Target, a bacterial phosphatidylserine decarboxylase: MAEPIRFYNRYTRKIEAEKMYGERWVRMAYENPVGRFFVWAMARRAAFSRYYGTKMNKRVSALRILPFIAQYDINPDEFAKSPFDYKTFNEFFFRALKPECRPIAAGEKVAVFPADGRHLAFQDVAQAPGFYVKGVTFTLAELLGEASLPADQQTLAKTFTGGAMVISRLCPVDYHRFHFPVSGLPAESRRIDGWLYSVSPVALRRNLRYLIANKREITLIDSPQFGQVAMIEIGATNVGSISQTFVPGREVKKGDEKGMFAFGGSCVVTVFQRGRIRFDADVLQQSAEHMETFARMGDRLGEAP

Starting design, a 79-residue minibinder: SSEKEKIKEIKKEILRLLKKARKSGNEKEIELLQAFQLLFELYEQGKLSAKKVLKFVEKGMESSDFYEEFKELAKKVFS

A model of the two together, with the target as the first chain:
Amino acid sequence: MAEPIRFYNRYTRKIEAEKMYGERWVRMAYENPVGRFFVWAMARRAAFSRYYGTKMNKRVSALRILPFIAQYDINPDEFAKSPFDYKTFNEFFFRALKPECRPIAAGEKVAVFPADGRHLAFQDVAQAPGFYVKGVTFTLAELLGEASLPADQQTLAKTFTGGAMVISRLCPVDYHRFHFPVSGLPAESRRIDGWLYSVSPVALRRNLRYLIANKREITLIDSPQFGQVAMIEIGATNVGSISQTFVPGREVKKGDEKGMFAFGGSCVVTVFQRGRIRFDADVLQQSAEHMETFARMGDRLGEAP
Amino acid sequence: SSEKEKIKEIKKEILRLLKKARKSGNEKEIELLQAFQLLFELYEQGKLSAKKVLKFVEKGMESSDFYEEFKELAKKVFS
């Protein structure tokens, strides 16, 4: 038996085991050389994810909704609409929640988690030993789509050098709409094309560079309290689209909806400038021990100094 | 256990209602009742608890065209 993926639940204050959707497939695909060849040849490609997505848009896929909710302990009382009223699996997957189920932490200096999920937070990405941001994994320039530019033209990488980063991993069972972690003025999102590798821990412990190989969208937010903030939504296997629902150039309030992922595992990376945020102690302590923290969208992430 | 017996009773009623829905061509109800059959399969495979299956069946039937017929069994089973 392979070891379960464990995470810290900040609400129960316990280490819990993740019930992974499609665990056998992910392990078969990523934990052996034959599987990884299939991923390289077939599964990472957009056509693969589009084919799967079209199946989950068919009426018959609705039969999968109730077993999925029951098997993965999803709480249907949080849904904005009855779990029995969804017409397709994808409609259920894009579910909205009742606003009172995701209260937005108050305070002008408080930033919130942009999505439900399992989070890793690094107060200084350059000093996060033995984890994502060692030079051996990927650089800010690679993440931000500036790697092919001369160093003096990598303006975003310079802006965020020495900054703080939170990596939010959304499991297929999680609520998949993402929200603004801060108030401010968002620019138009810029798309970086790429593949659709899995972002589950099974895949990422084999190759963390999947985060920069995958299709992603980058949005800069000019925040009064936090300065420039970069939000990066990263697609994954079966997540063939990232849909932005905000209006670029119009001010947003912390907690406003930003967009949503198609079905599958997904990732949001949020980058703050040096000295502009201090993350909460629990998520930092757990991240230092290589343990993800479960937190809900709108819950407190940290505070401007 | 008492919950196993409750599931057997509910399963029989769901089969009866499914036959009725098929005879009348009520596609919405056919789909709902078939989803419950998938829950019973998961229970039989040991992947769901009896309590959870019964909870979702009761909740789903509340919006069903067959709720009034189901209601008497529900009082007996879920009391």

The site was a largely helical patch of the target with a nonpolar centre of Leu63, Leu66, Pro67, Ile69 and Ala70. Around it lay Phe84 and the polar Arg59, Gln71, Asp73 and Asp77. The binder covered it with its second and third helices and the loop between them.

All structures and binding outcomes described here were predicted by computation, and none was measured. Each mutant was compared with its parent, the best design at that point.

## Mutant 1: Phe36→Met

Phe36→Met, in the binder's second helix, ranked worse than the starting design. The phenylalanine ring had rested against the target's Leu66, and with methionine the binder could not be placed reliably on the target. Methionine is also nonpolar, so the loss suggested that the bulk or rigidity of the ring mattered. Phe36 stayed.

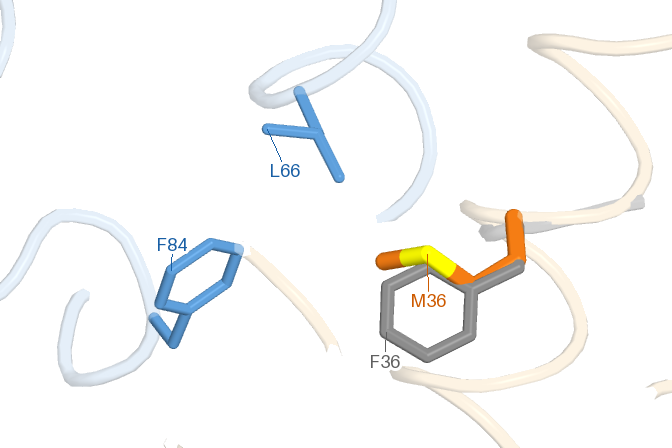
Phe36→Met beside target Leu66 and Phe84, with the old side chain in gray, the new one in orange and target residues in blue. The close-ups each come from a single predicted structure, whose polar contacts are dashed; only those that persist from model to model count as bonds in the text.

## Mutant 2: Lys52→Phe

In the third helix, Lys52→Phe was predicted to diminish binding. The lysine had lain against the target's Ala70, hydrogen-bonded to that residue's backbone and formed a salt bridge with target Asp73. The mutant gave no dependable model of the complex, plausibly because a phenyl ring can make neither polar interaction. It was set aside.

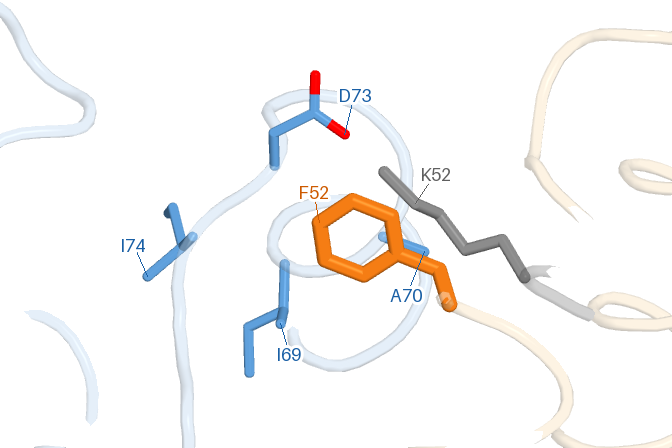
Lys52→Phe overlaid on the parent's pose, with target Ile69, Ala70, Asp73 and Ile74.

## Mutant 3: Glu31→Leu + Leu48→Phe

The pair Glu31→Leu + Leu48→Phe ranked worse and was dropped. In the parent, Glu31 on the second helix formed a salt bridge with target Arg59, while Leu48 in the loop touched target Ala70 and Gln71. The mutant's position on the target was uncertain. Losing the charge pair or crowding the loop with a ring could each have done harm, and the two effects could not be separated.

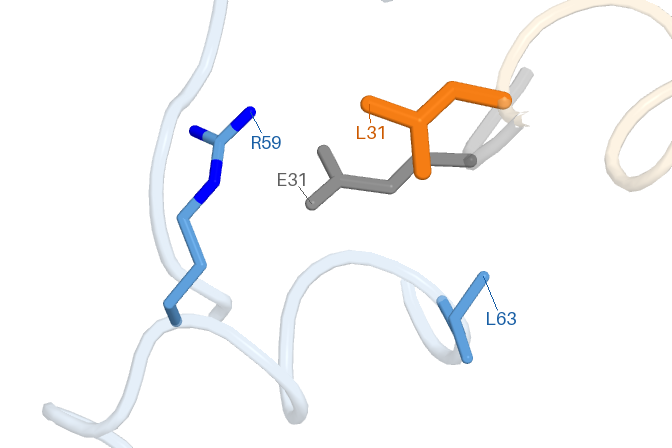
Glu31→Leu overlaid on the parent's pose, with target Arg59 and Leu63.

## Mutant 4: Leu38→Tyr

With Leu38→Tyr, the design ranked about level with its parent. This second-helix leucine had reached both Leu63 and Pro67 of the target, whereas tyrosine met only Leu63. The position apparently had room for a larger side chain without profiting from it, and Leu38 was retained.

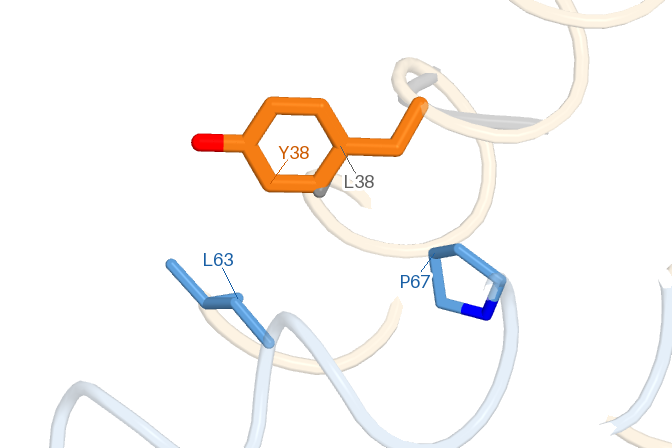
Leu38→Tyr beside target Leu63 and Pro67.

## Mutant 5: Leu39→Gln

The Leu39→Gln mutant was predicted to bind worse. From the second helix, Leu39 had pressed on target Leu66 and Pro67, in the middle of the nonpolar patch. No trustworthy arrangement emerged for glutamine, whose amide would probably have given up water there without finding good hydrogen-bond partners. The parent was unchanged.

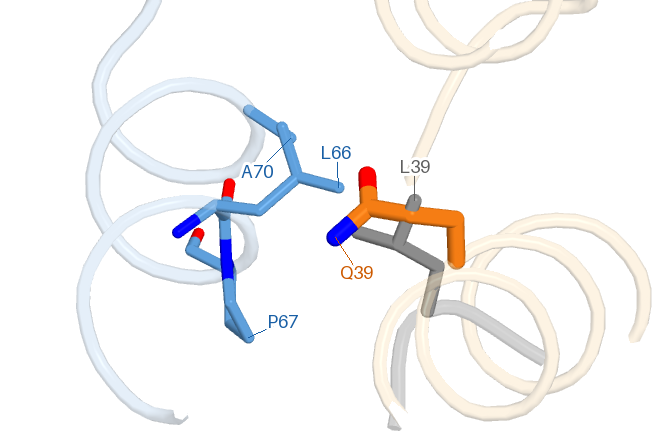
Leu39→Gln superimposed on the parent's pose, with target Leu66, Pro67 and Ala70.

## Mutant 6: Leu32→Phe + Phe56→Asp

Together, Leu32→Phe + Phe56→Asp were predicted to diminish binding, and neither was kept. Leu32 on the second helix had contacted target Phe84, and Phe56 on the third had covered target Leu66, Ile69 and Ala70. The new contacts could not be read with confidence. Exchanging a broad ring for a short, charged side chain over nonpolar surface was a plausible cause, although the added bulk at position 32 may also have contributed.

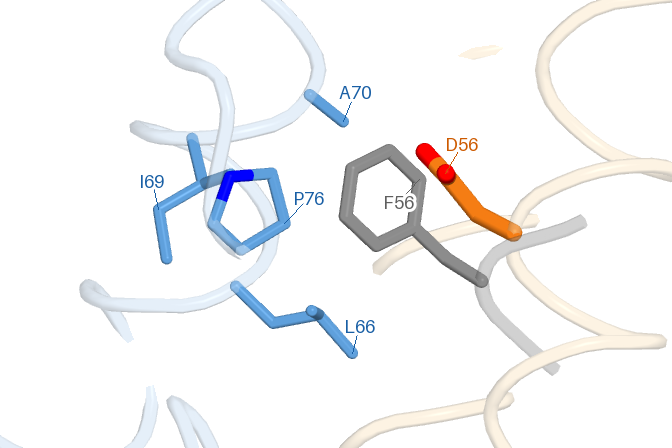
Phe56→Asp overlaid on the parent's pose, with target Leu66, Ile69, Ala70 and Pro76.

## Mutant 7: Leu42→Ala + Leu48→Lys

Leu42→Ala + Leu48→Lys ranked worse, leaving the parent in place. Leu42 on the second helix had sat against target Pro67, and the loop's Leu48 against target Ala70 and Gln71. The mutant had no well-defined binding mode. Alanine may have left a gap, and lysine may have brought charge too near nonpolar surface, but neither mutation was tried alone.

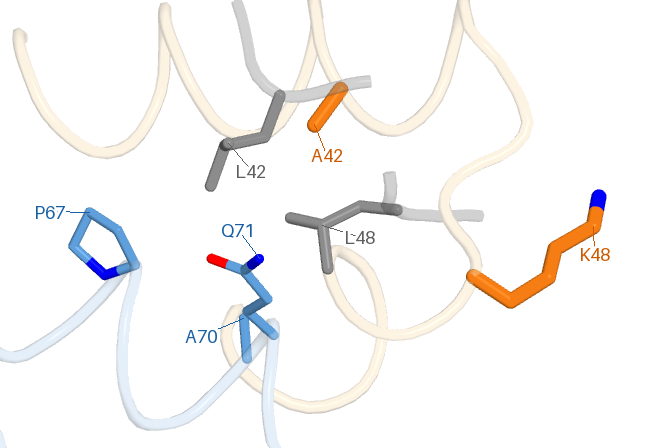
Leu42→Ala + Leu48→Lys superimposed on the parent's pose, with target Pro67, Ala70 and Gln71.

## Mutant 8: Leu39→Ile

The design carrying Leu39→Ile was predicted to bind worse and was discarded. Leucine had fitted against target Leu66 and Pro67, but its isomer yielded no reliable complex. Taken with the glutamine result, this suggested that position 39 depended on leucine's shape as well as its nonpolar character. Isoleucine branches closer to the backbone and fills space differently.

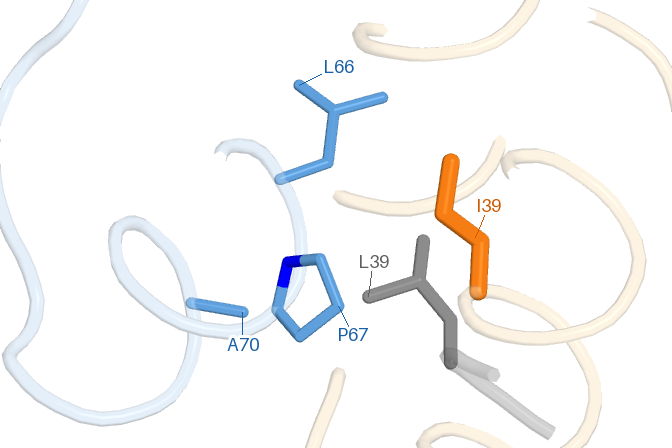
Leu39→Ile beside target Leu66, Pro67 and Ala70.

## Mutant 9: Leu32→Ile

Leu32→Ile left predicted binding essentially unchanged. Isoleucine met the target's Phe84 as leucine had, so this contact seemed less sensitive to branching than the one at binder position 39. The starting design remained the parent.

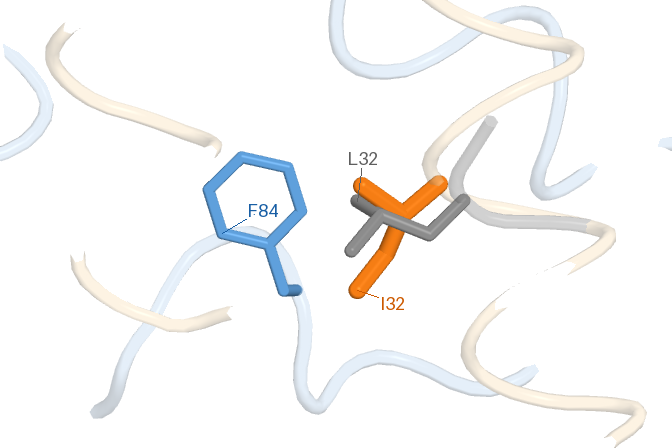
Leu32→Ile beside target Phe84.

## Mutant 10: Ala35→Ser

Ala35→Ser, in the second helix, ranked better and became the parent. Alanine had touched target Leu66, while serine lay against target Leu63. Elsewhere, binder Leu42 gained a contact with target Gln71, and binder Lys59 lost its salt bridge to target Asp77. These shifts hinted at a small change in how the binder sat. No hydrogen bond from the new hydroxyl to the target appeared, and the contacts did not clearly explain the gain.

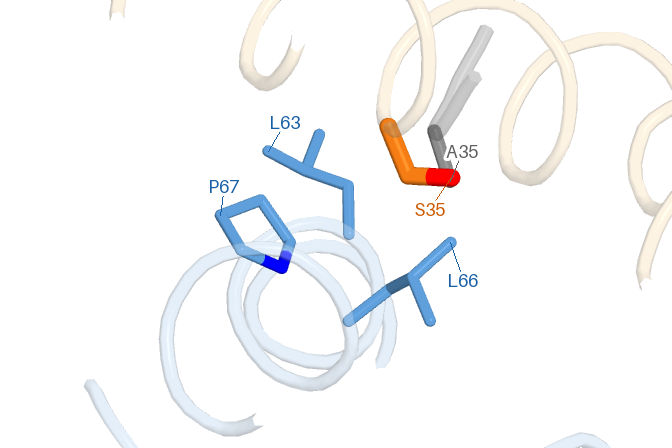
Ala35→Ser beside target Leu63, Leu66 and Pro67.

## Mutant 11: Ser63→Arg

Ser63→Arg, in the binder's third helix, was predicted to boost binding. The serine had made no consistent contact with the target. Arginine lay against target Phe84 and formed a salt bridge with target Asp85, while binder Gln34 picked up a contact with target Leu63. The long, positively charged side chain probably helped by extending the interface to residues beyond serine's reach. Arg63 was carried forward with Ser35.

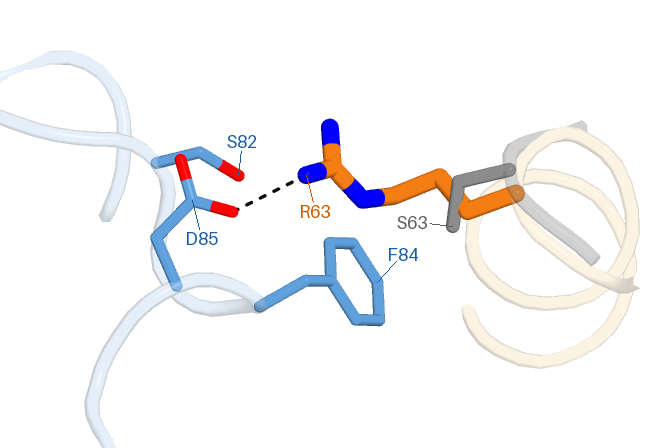
Binder Ser63→Arg beside target Ser82, Phe84 and Asp85.

## Mutant 12: Lys52→Ile

Lys52→Ile ranked worse than the new parent and was not kept. Isoleucine only grazed target Ala70, and both the hydrogen bond to that residue's backbone and the salt bridge to target Asp73 were gone. Since phenylalanine had also fared worse here, the position appeared to rely on lysine's reach and charged tip.

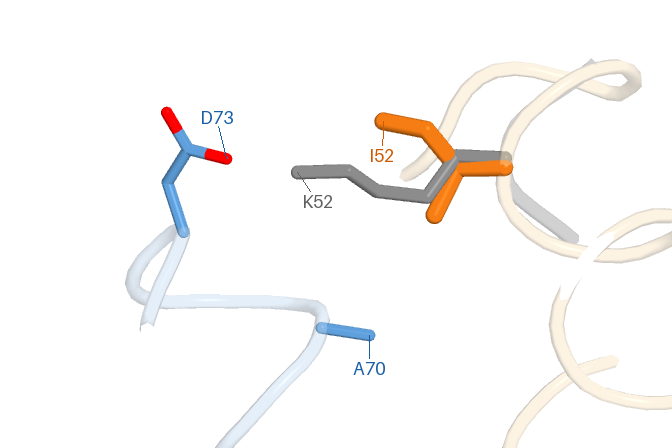
Lys52→Ile beside target Ala70 and Asp73.

## Mutant 13: Glu31→Ile + Leu48→Val

Glu31→Ile + Leu48→Val ranked far better, and both mutations were carried forward. In this parent, Glu31 leaned on target Leu63 and no longer paired with target Arg59. Isoleucine nestled among the target's Arg59, Val60, Ala62 and Leu63. In the loop, Leu48 had by then been touching only target Ala70, and valine met both Ala70 and Gln71.

Broader nonpolar packing at position 31 and a neater fit in the loop could both have helped, so the credit belonged to the pair. Glu31→Leu + Leu48→Phe had also been nonpolar yet had ranked worse. Side-chain shape at either position, or the different parent, may have accounted for the contrast.

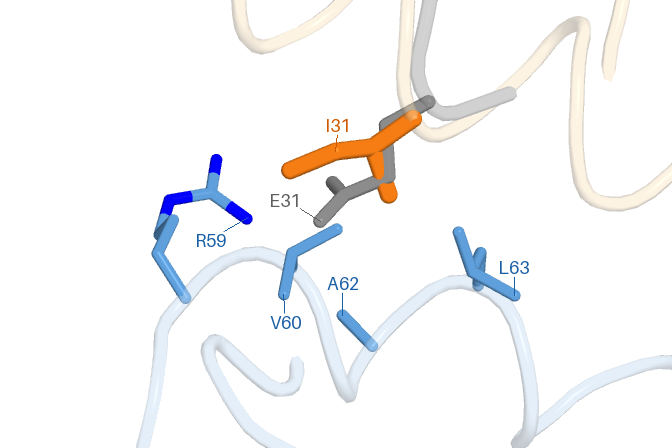
Glu31→Ile beside target Arg59, Val60, Ala62 and Leu63.

## Mutant 14: Phe56→Tyr

The Phe56→Tyr mutant was predicted to bind about as well as its parent. Tyrosine kept the contacts with target Leu66 and Ala70 and exchanged target Ile69 for Pro76. The shared ring seemed to do most of the work, and Phe56 was retained.

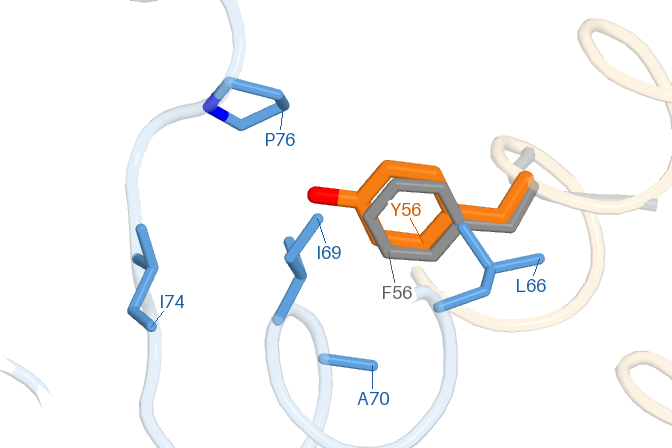
Phe56→Tyr beside target Leu66, Ile69, Ala70, Ile74 and Pro76.

## The resulting design and what the predictions favored

The best design was mutant 13, which carried Glu31→Ile + Ala35→Ser + Leu48→Val + Ser63→Arg. It ranked far better than the starting design, and its interface was modelled with confidence.

Final sequence: SSEKEKIKEIKKEILRLLKKARKSGNEKEIILLQSFQLLFELYEQGKVSAKKVLKFVEKGMERSDFYEEFKELAKKVFS

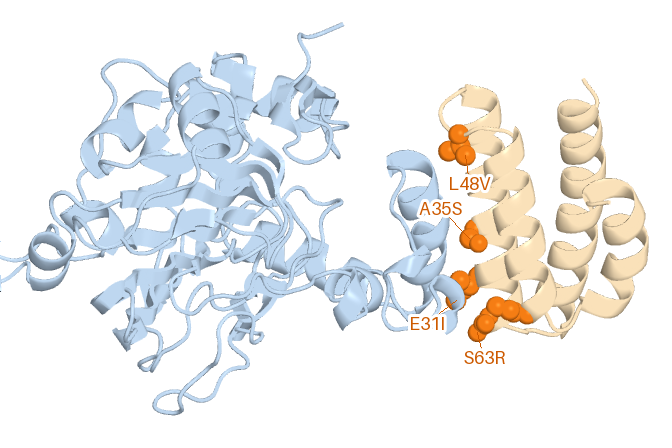
The whole final complex, with the target in pale blue, the binder in pale orange and side chains that differ from the start as orange spheres.

The predictions favored a closely fitted nonpolar face over the target's Leu63, Leu66, Pro67 and Ala70, supplied by binder Phe36, Leu38, Leu39, Leu42 and Phe56. Phenylalanine was preferred at 36 and leucine at 39. There was latitude for isoleucine at 32, beside target Phe84, and for tyrosine at 38 or 56, although none brought a gain. Serine outranked alanine at 35, and the compact, branched Ile31 and Val48 were favored as a pair.

At the rim, the predictions favored long, positively charged binder side chains facing the target's acids: Lys52 for Asp73 and the Ala70 backbone, and Arg63 for Asp85 and neighbouring Phe84. They argued against methionine at 36, glutamine or isoleucine at 39, and nonpolar replacements for Lys52. On the weaker evidence of paired mutations, they also discouraged aspartate at 56, alanine at 42, and phenylalanine or lysine at 48.